The starting design is a 65-residue minibinder against a DUF2794 domain-containing protein from Alphaproteobacteria. Its second strand pairs with a target strand, and its helix lies across the target's neighbouring helical surface.

Target sequence: MNVVMLHQRQDARLERFELQTLLGIYGQMVARGVWKDYALNMTGQEARFAVFRKFGEAPQFSIVKNPKLAKRQGAWALLNQEGLVLKRAHDFHIIAKHLRQQGERLEKRRRA

Starting binder: DYVTVSLKFADGGGHRLIITFDIEVPKGLSEKEKEKVILKELEKNADIILLAYENFIKAVKKAKQ

Binder R16, I18, T20 and D22 form a ladder of backbone hydrogen bonds with target Y38, L40 and M42. Along the binder helix, I48, L51, N55, F56, A59 and A63 cover a largely hydrophobic patch that includes target L19, L23, Y26, V30 and Y38.

All structures and outcomes here are computed predictions, not laboratory measurements. Each round mutates the best binder so far, the incumbent, and is compared with it.

## Round 1

If H15D and D22Y are the only differences from the starting design, does predicted binding stay the same?

Result: No, it is predicted to fall sharply. Binder H15 originally rests on target K36, and D22 pairs with the backbone of target M42. The mutant cannot be placed reliably, so contacts do not explain the loss.

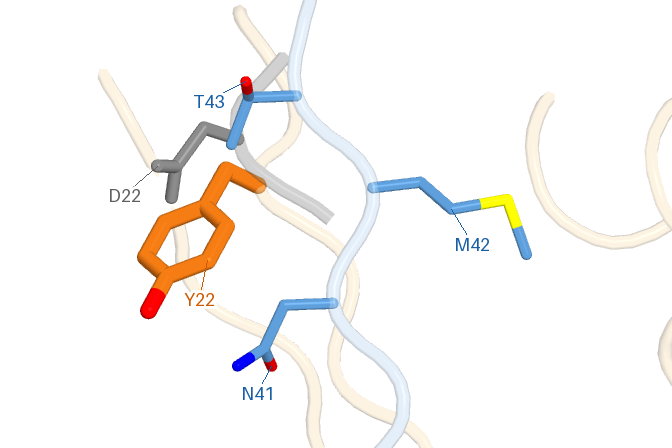
D22Y beside target N41, M42 and T43, with the old side chain gray, the new one orange and target residues blue. In every panel, a dashed line is a polar contact in that particular model; a bond that most other predictions lack is treated as absent in the text.

## Round 2

How do I18L and L51M affect the computed favourability of binding?

Result: It goes down in the prediction. Binder I18 lies against target F55, and L51 against target R16, L19 and Q20. Leucine suits strands less well than isoleucine, which may matter, but the mutant's position is uncertain and either mutation could be responsible.

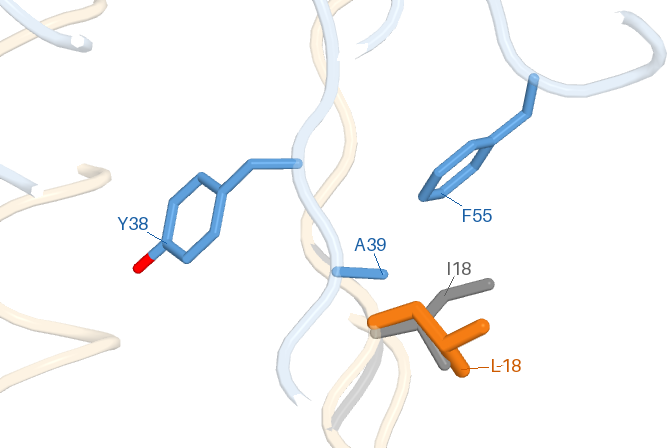
I18L with target Y38, A39 and F55.

## Round 3

True or false: I18V, N55M and F56W together weaken predicted binding?

Result: False, predicted binding strengthens, and this design becomes the incumbent. Binder V18 keeps the backbone bonds and the contact with target F55. M55 reaches target Q20 as well as L23, while W56 meets target Y26 as well as Y38. Broader nonpolar coverage plausibly helps, though no single mutation can take the credit.

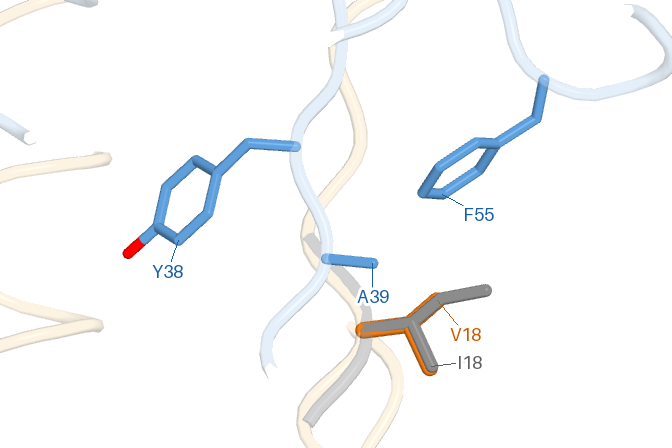
I18V with target Y38, A39 and F55.

## Round 4

With only R16K and F21L added to the incumbent, is modelled binding unchanged?

Result: No, it is predicted to increase, and both mutations carry forward. Binder K16 keeps arginine's contacts with target D37, Y38 and F55, and L21 still sits on target M42. Binder I48 gains a contact with target R16, so the helix may settle a little differently.

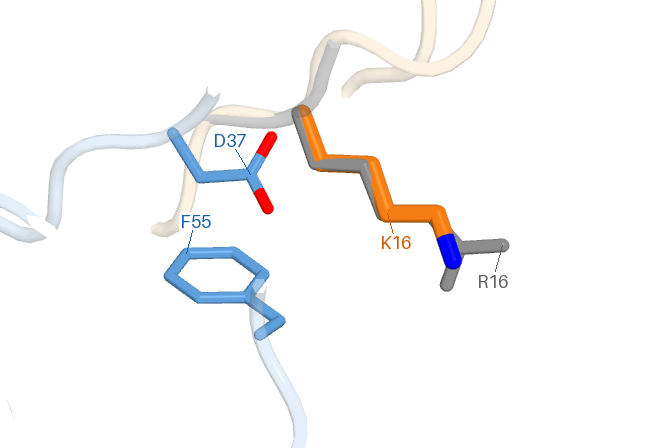
Binder R16K near target D37 and F55.

## Round 5

What do D22N and V37M do to the predicted favourability of binding?

Result: It is essentially unaffected in the prediction, and the incumbent stays. Binder N22 still bonds to target M42 through its backbone, which needs no side-chain charge, and still touches target T43. Binder position 37 has no consistent target contact before or after.

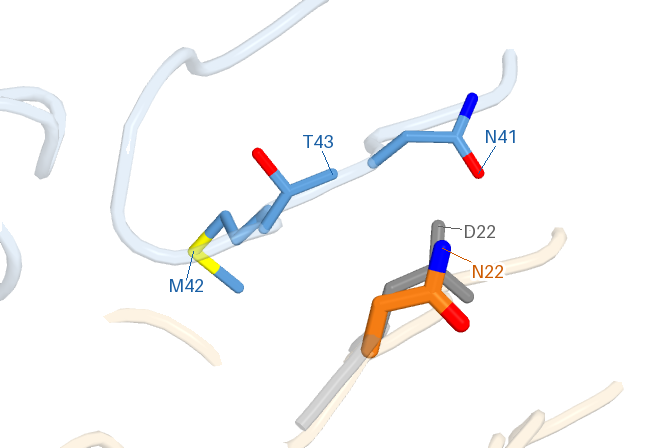
D22N beside target N41, M42 and T43.

## Round 6

True or false: V18M, I19S and A63S give a weaker predicted binder?

Result: True, it is predicted to be much weaker. In the incumbent, V18, I19 and A63 touch target F55, L40 and V30 respectively. Removing two β-branched strand residues and adding hydroxyls at nonpolar contacts could both hurt, but there is no dependable mutant pose to confirm this.

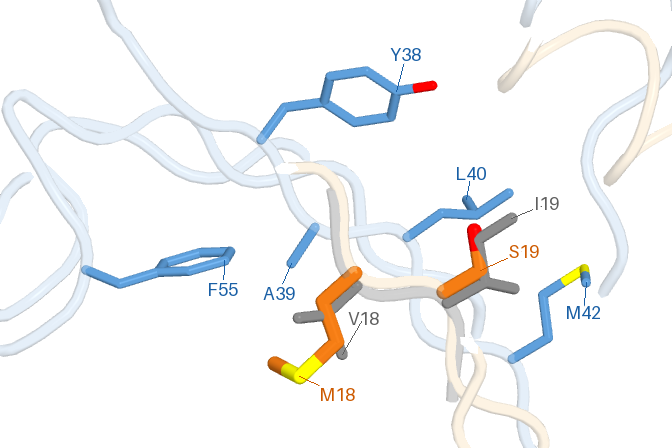
V18M and I19S with target Y38, A39, L40, M42 and F55.

## Round 7

If L51K and A63G are the only changes, does computed binding hold steady?

Result: No, it is predicted to drop steeply. Binder L51 covers target L19 and its neighbours, and A63 touches target V30. Lysine brings charge to the first site, while glycine removes a methyl group and tends to loosen helices. These remain possible causes, as the mutant's placement is unresolved.

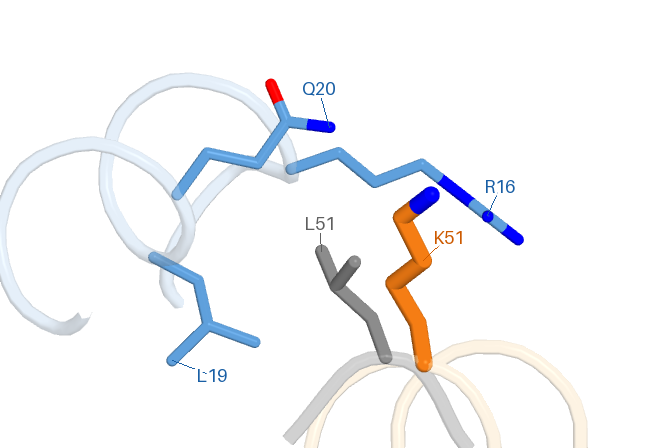
L51K facing target R16, L19 and Q20.

## Round 8

How does the modelled favourability of binding respond to I19V and L21W?

Result: It is predicted to go down. Binder V19 and W21 still touch target L40 and M42 respectively, but binder I48 loses contact with target L19 and M42. Shrinking one strand residue while enlarging the other may disturb the adjacent helix.

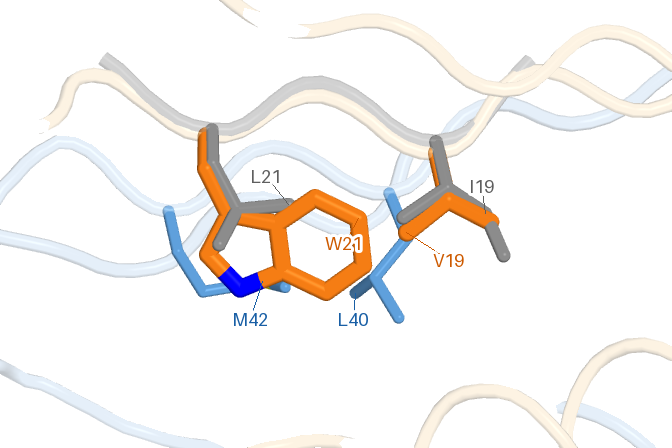
I19V and L21W against target L40 and M42.

## Round 9

True or false: A52G and W56F reduce predicted affinity?

Result: False; predicted affinity barely shifts, and the incumbent stays. Binder G52 keeps the hydrogen bond from its backbone to target Y38, and F56 touches target Y26 and Y38 as tryptophan does. Either aromatic side chain seems able to serve here.

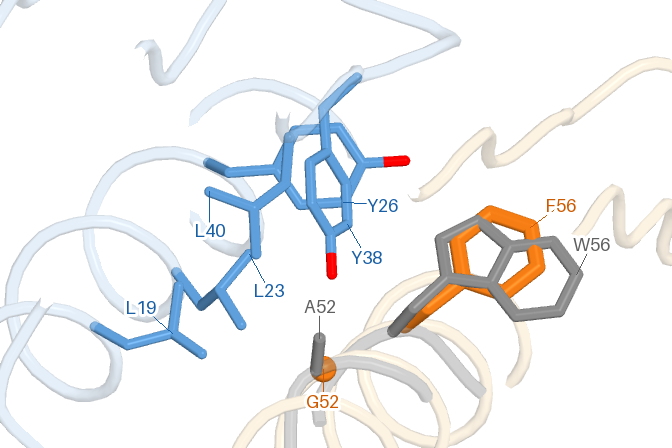
A52G and W56F among target L19, L23, Y26, Y38 and L40.

## Round 10

If the design differs from the incumbent only by L17A and A52G, is expected binding the same?

Result: No, it is expected to increase, making this the new incumbent. Both smaller residues keep their contacts with target Y38. Binder V18 gains target A39 and binder A59 gains target V30, although binder I48 loses target R16 and M42, and binder K44 nears the like-charged target R13. Less bulk around target Y38 may let the chains fit more closely.

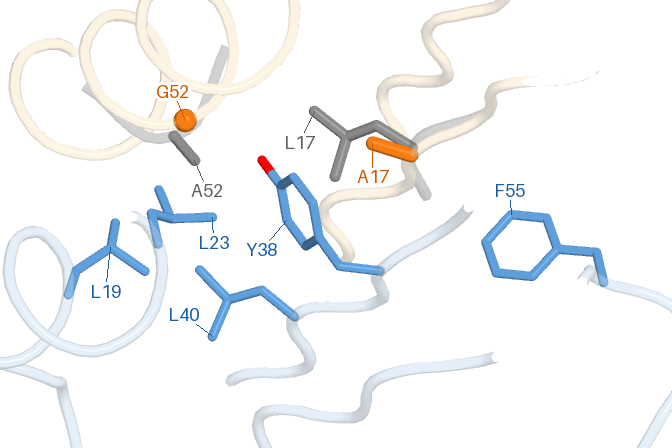
A52G and L17A with target L19, L23, Y38, L40 and F55.

## Round 11

How is the computed favourability of binding affected by A17R, I19V and A59L?

Result: It is predicted to fall a long way. Binder R17 and V19 still touch target Y38 and L40, but L59 meets target G27 instead of V30. Binder W56 loses target Y38, despite gains along the strand at target K36 and D37. The larger residues may push the helix out of position.

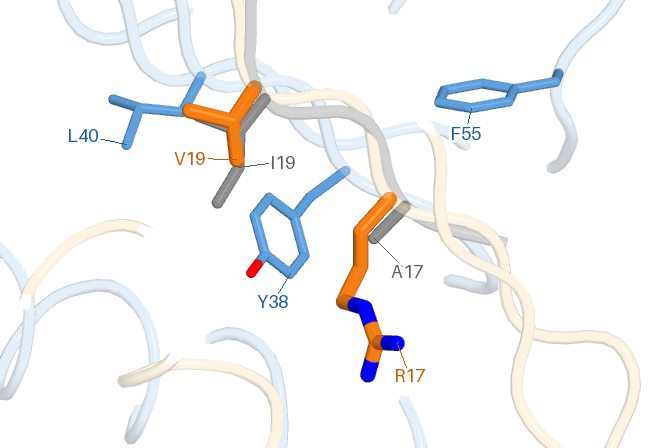
A17R and I19V near target Y38, L40 and F55.

## Round 12

True or false: G52L and Y53L weaken modelled binding?

Result: True, modelled binding becomes far weaker. Binder L52 presses on target L19 and L23 and no longer hydrogen-bonds to target Y38, while binder L51 loses target L19. Binder position 53 gives up only a glancing contact. Crowding at position 52 is a plausible cause.

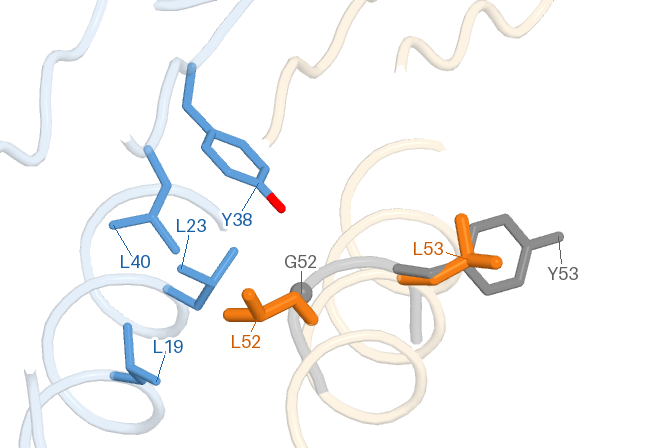
G52L and Y53L with target L19, L23, Y38 and L40.

## Round 13

Does predicted binding remain the same with K44L, G52I and A63K?

Result: No, it is predicted to decrease greatly. K44L removes a positive charge near target R9 and R13, and binder K63 touches target V30 and A31. Binder I52 trades the hydrogen bond for contacts with target L19, Y38 and L40, while binder I19 and L51 lose target L40 and L19 respectively. Bulk at position 52 again appears to displace its neighbours.

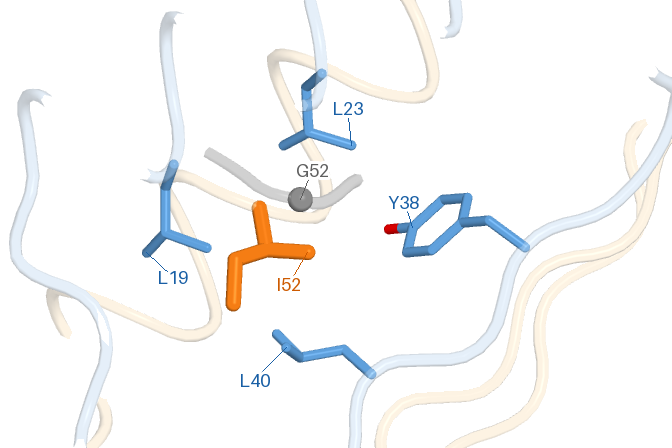
G52I among target L19, L23, Y38 and L40.

## Round 14

What happens to the expected favourability of binding with K8P and D22V?

Result: It is predicted to stay about level, so neither mutation is kept. Binder position 8 makes no lasting target contact, and V22 preserves the backbone bond to target M42. Binder A59 and K62 lose target V30 and A31 at little apparent cost.

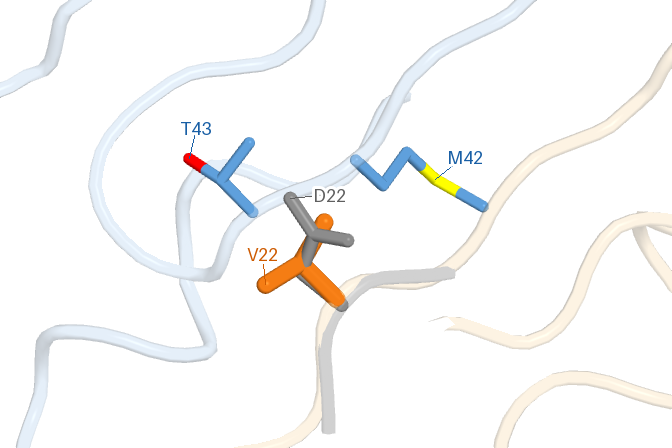
D22V beside target M42 and T43.

## Round 15

True or false: A17M, I19M and L51E lower computed affinity?

Result: True, computed affinity declines. The methionines keep the contacts with target Y38 and L40. Binder E51 forms a salt bridge with target R16 and a hydrogen bond with target Q20 but leaves target L19, and binder A59 and K62 lose target V30 and A31. The new polar bonds may not repay the lost packing.

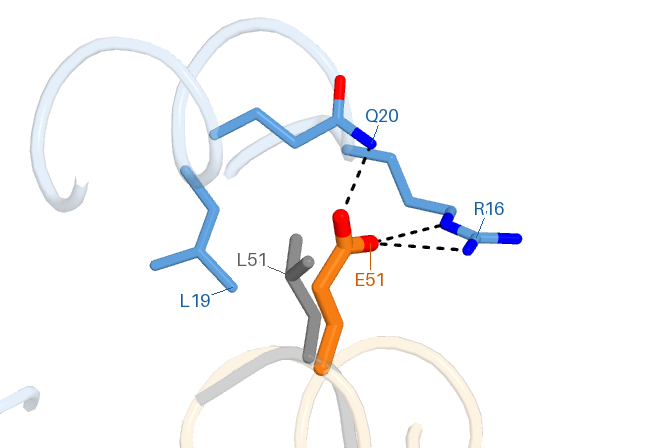
L51E facing target R16, L19 and Q20.

## Round 16

If I19L and D22P are the only differences, is modelled binding preserved?

Result: No, it is predicted to decrease. The new leucine touches target Y38 as well as L40. Binder P22 lies against target M42 and T43, but proline has no amide hydrogen and the backbone bond to M42 disappears, a likely contributor to the loss.

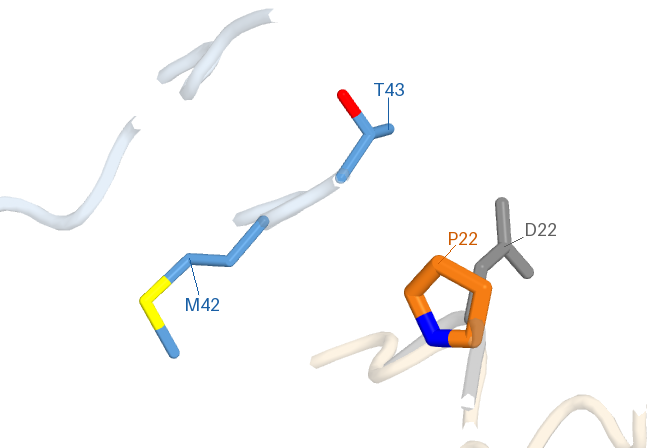
D22P beside target M42 and T43.

## What does this target want from a binder?

The best design comes from round 10 and is predicted to bind far better than the start. It carries R16K, L17A, I18V, F21L, A52G, N55M and F56W.

Final binder: DYVTVSLKFADGGGHKAVITLDIEVPKGLSEKEKEKVILKELEKNADIILLGYEMWIKAVKKAKQ

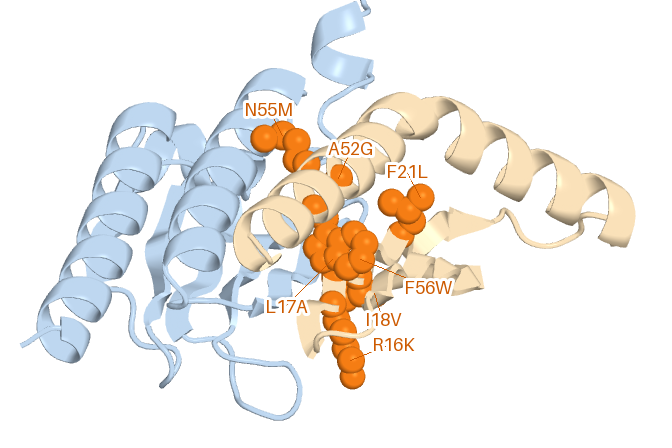
The final complex, with the target pale blue, the binder pale orange and side chains that differ from the start as orange spheres.

Because mutations come in groups, preferences at single positions are inferences. The predictions favour an unbroken backbone pairing of binder positions 16, 18, 20 and 22 with target Y38, L40 and M42. On that binder strand they favour small alanine at 17, β-branched valine at 18, isoleucine at 19 and leucine at 21. Position 22 accepts aspartate, asparagine or valine.

On the binder helix, they favour leucine at 51 over target L19, glycine or alanine at 52 beside target Y38, methionine at 55 on target L23, an aromatic at 56 against target Y26 and Y38, and alanines at 59 and 63 by target V30. They disfavour designs with proline at binder position 22, charge at 51, bulk at 52 or long side chains at 17.